# A nanobody against a PrcB C-terminal domain-containing protein

Exposed strands and charged loops pose different problems for a binder. A strand offers backbone hydrogen bonds that demand close alignment, while a charged group must give up some of its water to meet a partner. The site considered here, on a PrcB C-terminal domain-containing protein from Micromonospora, combines both.

Target sequence: MPFRTLLHTTRYAGRRRPRPVGLFSVDSREEWAAEWDQPARRTEGEVRWGQELVLFVALGARPSSGFEVTIDQVDLCDMELRVHARESQPSGAVLDILTRPVHAVVIPHLRGVESITLIQRVVTSRD

Starting nanobody: EVQLVESGGGLVQPGGSLRLSCAASGFTIGYHRMYWVRQAPGKGLEWVSEIEPETDETKYPQSVRGRFTISRDNAKNTLYLQMNSLRPEDTAVYYCAKIAGVFVPPNGRAPFRVRGQGTLVTVSS

Predicted structure:
């Protein structure tokens, strides 16, 4: 199904503690604003809340630059929403800085969904 | 803790009316798309109304349009379903629902809908 990127960063700047690992859904402006600090919170105006919702995947801490998470497919099969995400790992030189990769996307609000599944895989990237 | 509690069901004659209530706690009802769904005996869940946050736009399937009205009272954090001109085919357990703010671990699965225990509506002579 179609989706669009809302936020794609290697620095989680949200308020959730412990810091998130996995897939989360957000279906209200209030919940999105409570989750994120500025400037990520400014994206709340880019979502048609009630007609759309946000899915985001967070990898958690990574020891360097070069890690990234990308939601590359969202499927509805029967009453199950399947979210596919890939972790890109560095294969070359990196900066030794702590990162927390996140990808947030916007999807249509769907009535017929009973469950949601995260399908996560790892790939190696080259610069 | 997110909780939804339905009430107001009962036995009515065809052509009668009932008003269902859904008391919400653990979240602010006015910020979320809210649903009423029903389950007739031996059947799956059927969507019967929804109300949008921000716009308060309402939507209904053809089977109930003109007879059912969803509304909410944000001060009481309560959702309502006014059911008029009831028919025997409206007999069901009625639930209010919202999409869950879910957490799903890597390669995991979670429920995507929150609903209450339901309230039974029986329409018969």
């Amino acid at each position: 199904m179609p989706f669009r990127t809302l936020l794609h960063t290697t620095r989680y700047a949200g308020r959730r503690r412990p810091r998130p690992v996995g897939l989360f859904s957000v279906d209200s402006r209030e919940e999105w604003a409570a989750e994120w600090d500025q400037p990520a919170r400014r994206t709340e105006g880019e979502v048609r809340w009630g007609q759309e919702l946000v899915l985001f995947v967070a990898l958690g801490a990574r020891p360097s630059s070069g890690f990234e998470v990308t939601i590359d497919q969202v499927d509805l099969c029967d009453m199950e929403l399947r979210v596919h995400a890939r972790e890109s790992q560095p294969s070359g030189a990196v900066l030794d800085i702590l990162t927390r990769p996140v990808h947030a996307v916007v999807i249509p609000h769907l009535r017929g969904v009973e469950s949601i599944t995260l399908i996560q895989r790892v790939v190696t990237s080259r610069d | 803790e997110v909780q939804l509690v339905e009430s107001g069901g009962g036995l009515v004659q065809p052509g009668g009316s009932l008003r269902l209530s859904c008391a919400a706690s653990g979240f602010t009802i006015g910020y979320h798309r809210m649903y009423w769904v029903r389950q007739a005996p031996g059947k799956g869940l059927e969507w019967v109304s929804e109300i949008e946050p921000e716009t308060d736009e309402t939507k209904y399937p053809q089977s109930v349009r003109g007879r059912f009205t969803i509304s909410r009272d944000n001060a009481k954090n309560t959702l309502y379903l006014q059911m008029n001109s009831l028919r025997p085919e409206d007999t069901a357990v009625y639930y209010c629902a919202k999409i869950a703010g879910v957490f799903v671990p890597p390669n995991g699965r979670a429920p995507f809908r929150v609903r209450g225990q339901g309230t039974l509506v029986t329409v018969s002579s």

Residues are numbered sequentially along each chain, without an antibody numbering scheme. All structures, and all judgments of whether a mutation helps, harms or preserves binding, are computed rather than measured.

In the starting model, the binder's CDR3 loop pairs with the target backbone at Leu23 to Ser25 and Glu114 to Leu118. CDR1, CDR2 and the framework meet a short charged helix and nearby loops. Each design adds one mutation to the reference, the best design so far, which is initially the starting nanobody.

## Arg33 to Tyr

Once Arg33 in CDR1 becomes Tyr, the binder is predicted to grip the target about as tightly as the reference does. Both side chains touch target His109 and hydrogen-bond to the backbone of target Gly50. Tyrosine adds a bond to the target's Gln51 backbone, but CDR3 loses its hydrogen bonds to target Ser25, so gains and losses may cancel. Arg33 stays.

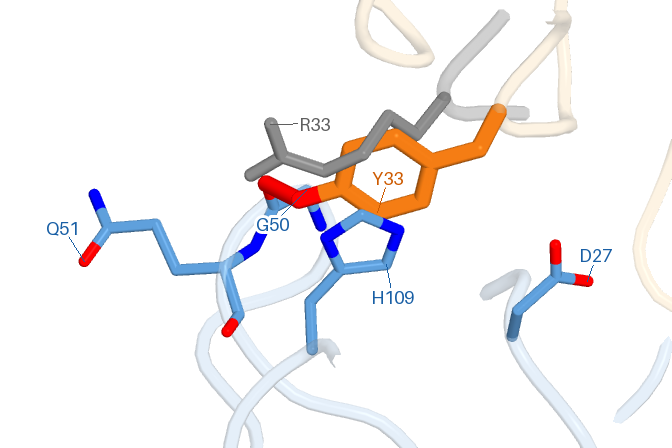
Arg33 (gray) to Tyr (orange), with target Asp27, Gly50, Gln51 and His109 in blue. Each close-up shows one of several predicted models, with close polar atoms joined by dashes; some don't hold up in repeat predictions, and the text doesn't count them.

## His32 to Tyr

Predicted binding after His32 to Tyr is worse than that of the reference. This CDR1 histidine hydrogen-bonds to target Asp27 and rests against target Ser28 and Glu31. Tyrosine touches Asp27 and Ser28 but loses the hydrogen bond and the Glu31 contact, suggesting that its longer side chain fits this acidic patch poorly. His32 is kept.

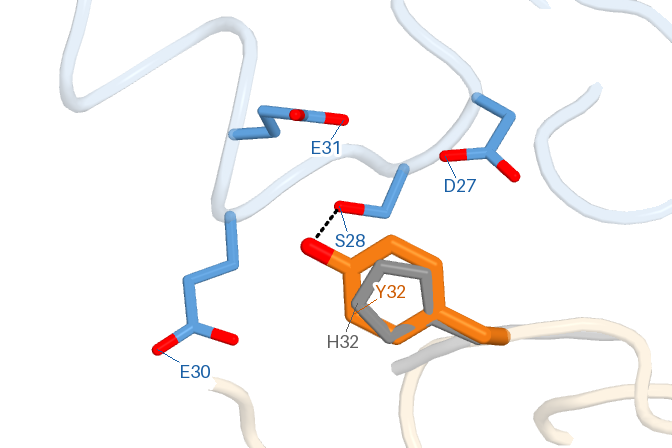
His32 to Tyr, with target Asp27, Ser28, Glu30 and Glu31.

## Gly101 to Arg

The Gly101 to Arg variant is computed to bind more tightly than the reference. Glycine, in CDR3, only grazes target Ser25. With arginine present, binder Val102 settles against target Ser25 and Ile116, and binder Arg113 against target Glu114. Replacing a flexible glycine may steady the loop enough to outweigh the new charge's proximity to target Arg16. This design becomes the reference.

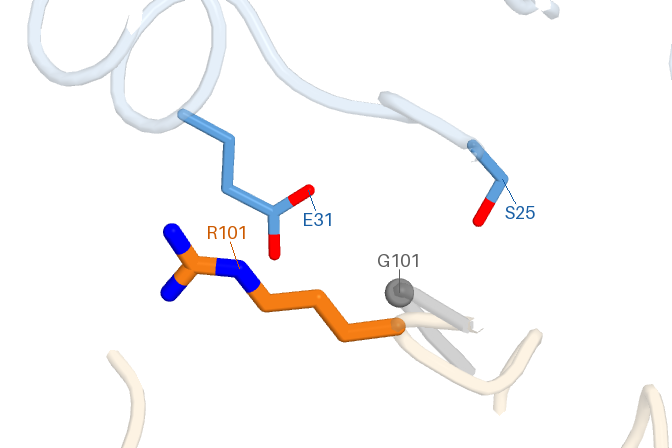
Gly101 to Arg, with target Ser25 and Glu31.

## Tyr31 to His

Introduced into the reference, Tyr31 to His produces no net change in predicted binding. Either ring at this CDR1 position lies against Glu30 in the target helix, and histidine also hydrogen-bonds to it. That bond may do little more than replace one to water. Tyr31 remains.

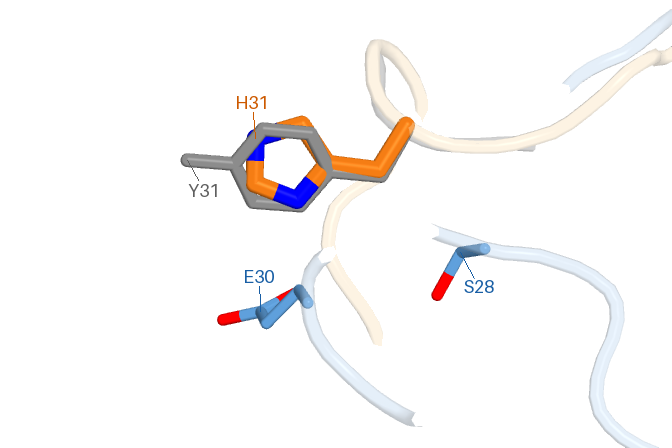
Tyr31 to His, with target Ser28 and Glu30.

## Phe103 to His

Phe103 to His, in CDR3, is expected to strengthen the complex. Histidine preserves the contact with target Phe24 and adds a hydrogen bond to the backbone of target Val21, which a phenyl ring cannot supply. A small polar ring plausibly suits a spot where an aromatic side chain adjoins accessible backbone. Although binder Glu54 now lies near the like charge of target Glu30, His103 joins Arg101 in the reference.

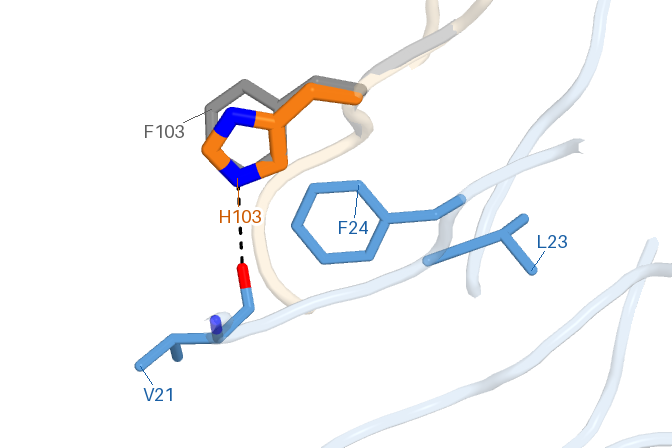
Phe103 to His, with target Val21, Leu23 and Phe24.

## His103 to Tyr

In the calculations, His103 to Tyr appears to compromise binding. Tyrosine retains both the hydrogen bond to target Val21 and the contact with target Phe24, so these contacts do not explain the loss. The bond alone seems insufficient, and ring size or geometry may matter as well. His103 is retained.

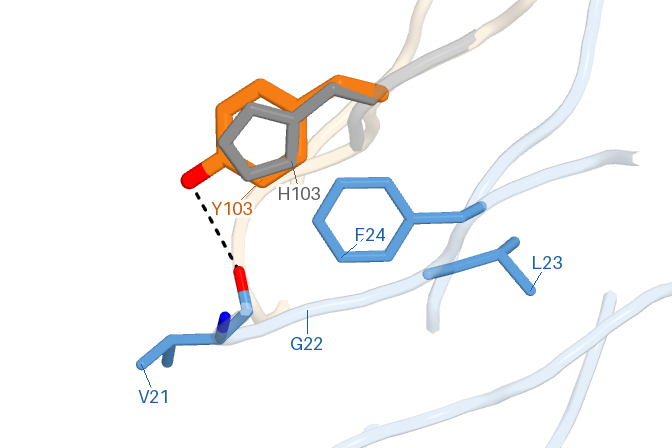
His103 to Tyr, with target Val21, Gly22, Leu23 and Phe24.

## Tyr31 to Asp

With Tyr31 changed to Asp, the binder is predicted to hold the target more loosely than the reference does. A ring resting against target Glu30 gives way to a carboxylate beside that same acidic residue. Charge repulsion is the likely cost, perhaps compounded by lost packing. The mutation is dropped.

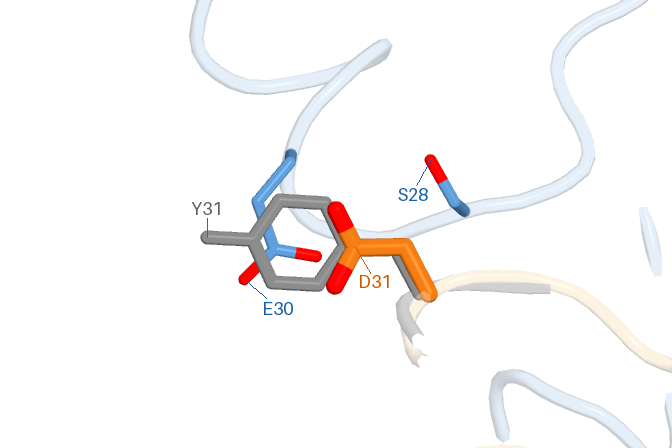
Tyr31 to Asp, with target Ser28 and Glu30.

## Ala100 to Asn

Modelled binding after Ala100 to Asn falls below that of the reference. This CDR3 residue hydrogen-bonds to target Ser25 through its backbone in both designs, and the amide side chain finds no target partner. Elsewhere, binder Ile99 gains contact with target Asp27, while binder Arg113 loses its packing against target Glu114. These shifts offer no clear explanation. Ala100 stays.

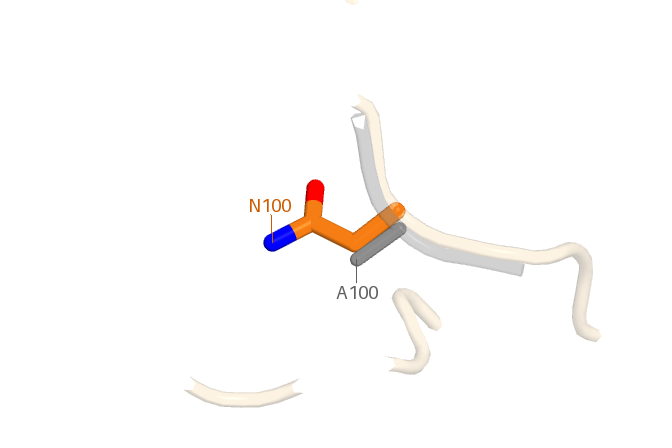
Ala100 to Asn, with no target residue close enough to be drawn.

## Glu54 to Asp

The Glu54 to Asp variant is predicted to bind about as tightly as the reference. Glutamate, in CDR2, forms a salt bridge with target Arg29 but also approaches target Glu30. The shorter aspartate makes no lasting contact, so an attraction and a repulsion may disappear together. Glu54 is kept.

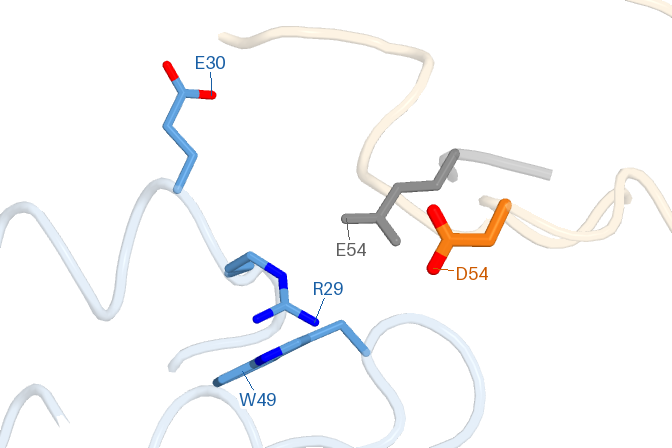
Glu54 to Asp, with target Arg29, Glu30 and Trp49.

## His32 to Ser

Placed in the reference, His32 to Ser produces a loss in computed binding. Histidine by now hydrogen-bonds to both Asp27 and Glu31 of the target, whereas serine has no stable partner there. Taken with the tyrosine result, this suggests that the patch needs a polar group with histidine's particular reach. His32 remains.

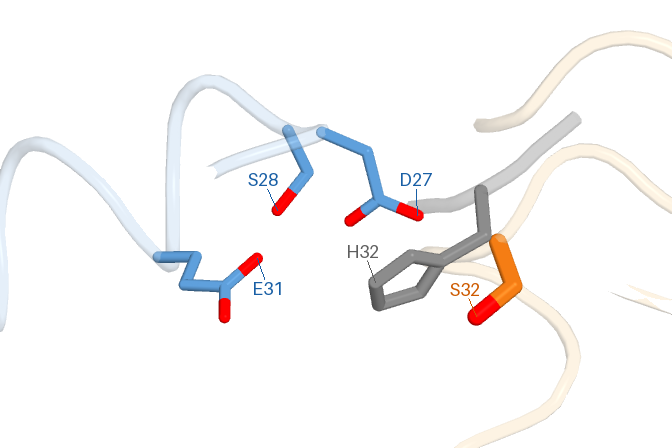
His32 to Ser, with target Asp27, Ser28 and Glu31.

## Ile99 to Phe

Ile99 to Phe, in CDR3, is expected to weaken the complex greatly. Isoleucine leans on target His109, and phenylalanine extends that contact to target Leu53 and Leu110. Binder Phe112 and Arg113 also gain contacts, so the contacts alone do not account for the loss. The rigid ring may crowd the site or strain the loop. The reference keeps Ile99.

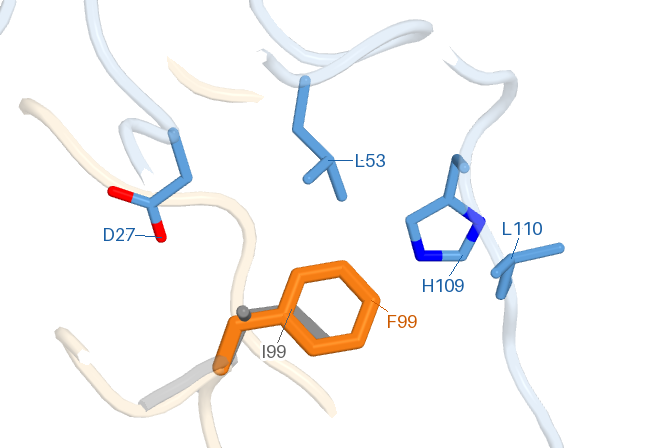
Ile99 to Phe, with target Asp27, Leu53, His109 and Leu110.

## Arg33 to Leu

By computation, Arg33 to Leu appears to boost binding. Leucine gives up the hydrogen bond to target Gly50 but still nestles against that residue and target His109. Binder His32 gains packing against target Asp27 and Ser28, and binder Pro53 against target Trp49. Since arginine and tyrosine both make the bond and fare alike, a compact nonpolar side chain that lets its neighbours approach may be worth more. Leu33 enters the reference.

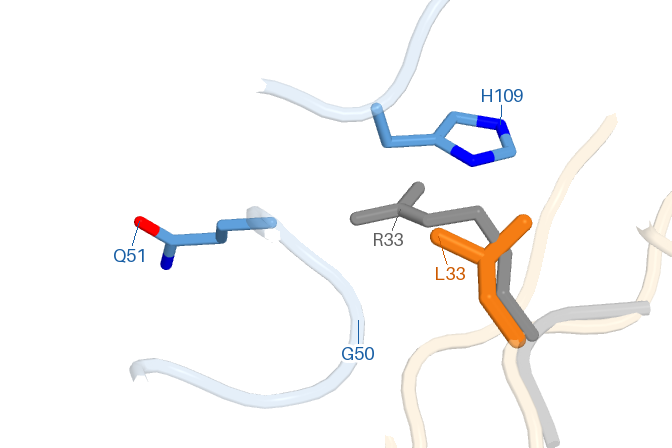
Arg33 to Leu, with target Gly50, Gln51 and His109.

## Arg113 to Met

Once Arg113 in CDR3 becomes Met, the predicted grip is about as tight as that of the reference. A salt bridge to target Glu114 and a hydrogen bond to the target's Arg111 backbone give way to contact with target Gly112. Binder Arg101 also loses a salt bridge it has acquired with target Glu31. New packing by binder Glu50 and Phe112 may compensate. Arg113 stays.

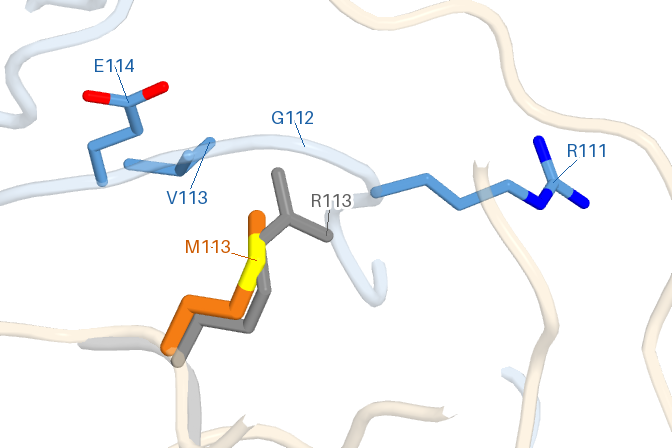
Arg113 to Met, with target Arg111, Gly112, Val113 and Glu114.

## Tyr31 to Trp

Predicted binding after Tyr31 to Trp is on par with that of the reference. The larger ring reaches target Glu31 as well as Glu30, but binder His32 loses its own packing against Glu31. The contact seems merely to pass between neighbours, and Tyr31 is retained.

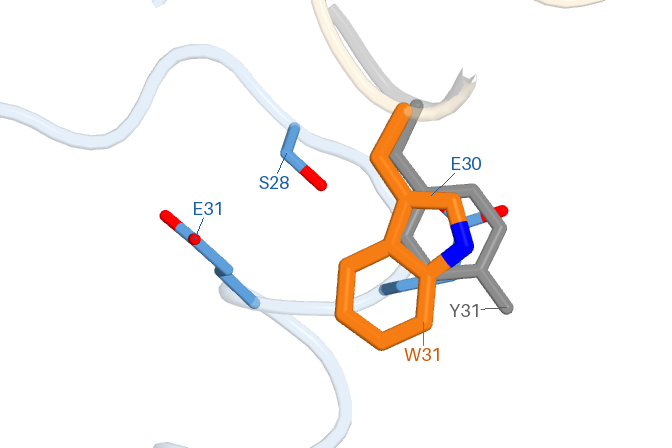
Tyr31 to Trp, with target Ser28, Glu30 and Glu31.

## Tyr35 to Val

The Tyr35 to Val variant is computed to bind about as well as the reference. This CDR1 tyrosine, initially hydrogen-bonded to target His109, now only brushes that residue and target Arg111. Valine makes no persistent contact, but there is apparently little to lose. The reference is unchanged.

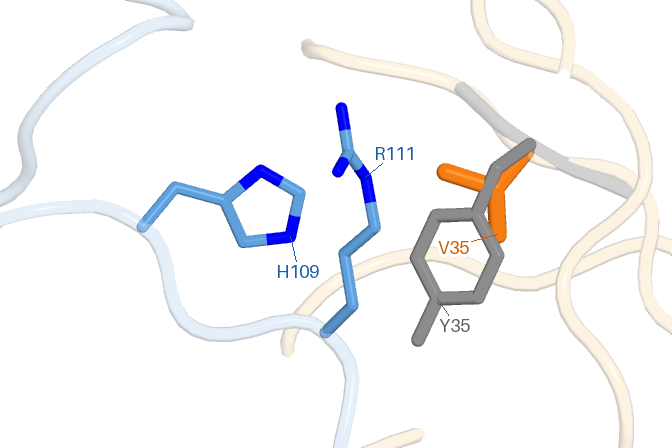
Tyr35 to Val, with target His109 and Arg111.

## The resulting design

The best design combines Arg33 to Leu, Gly101 to Arg and Phe103 to His. Its predicted binding is far better than that of the starting nanobody, and its interface is modelled with confidence.

Final sequence: EVQLVESGGGLVQPGGSLRLSCAASGFTIGYHLMYWVRQAPGKGLEWVSEIEPETDETKYPQSVRGRFTISRDNAKNTLYLQMNSLRPEDTAVYYCAKIARVHVPPNGRAPFRVRGQGTLVTVSS

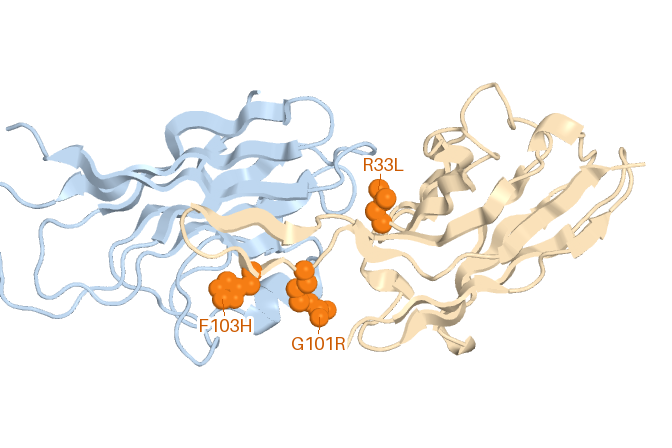
The final complex, with the target pale blue, the binder pale orange and the mutated side chains as orange spheres.

## What the target asks of a binder

The predictions favor a CDR3 that lies along the target's strands. Binder Val104, Asn107, Gly108, Ala110 and Phe112 supply backbone pairing, while binder Glu50 and Arg109 form salt bridges with target Arg111 and Glu80, respectively. These positions go unmutated, so their importance is inferred from structure alone.

Around them, the preferred binder side chains are histidine at 32 for the acidic patch, leucine at 33 against target Gly50 and His109, and histidine at 103 beside target Val21 and Phe24. Arginine is favored over glycine at 101, where it ultimately pairs with target Glu31. Binder position 31 accepts several aromatic rings, and 35, 54 and 113 tolerate the replacements tried.

The predictions disfavor aspartate at 31, tyrosine or serine at 32, asparagine at 100, tyrosine in place of histidine at 103 and, above all, phenylalanine in place of isoleucine at 99. They reward side chains of fitting size and polarity more consistently than they reward added contacts.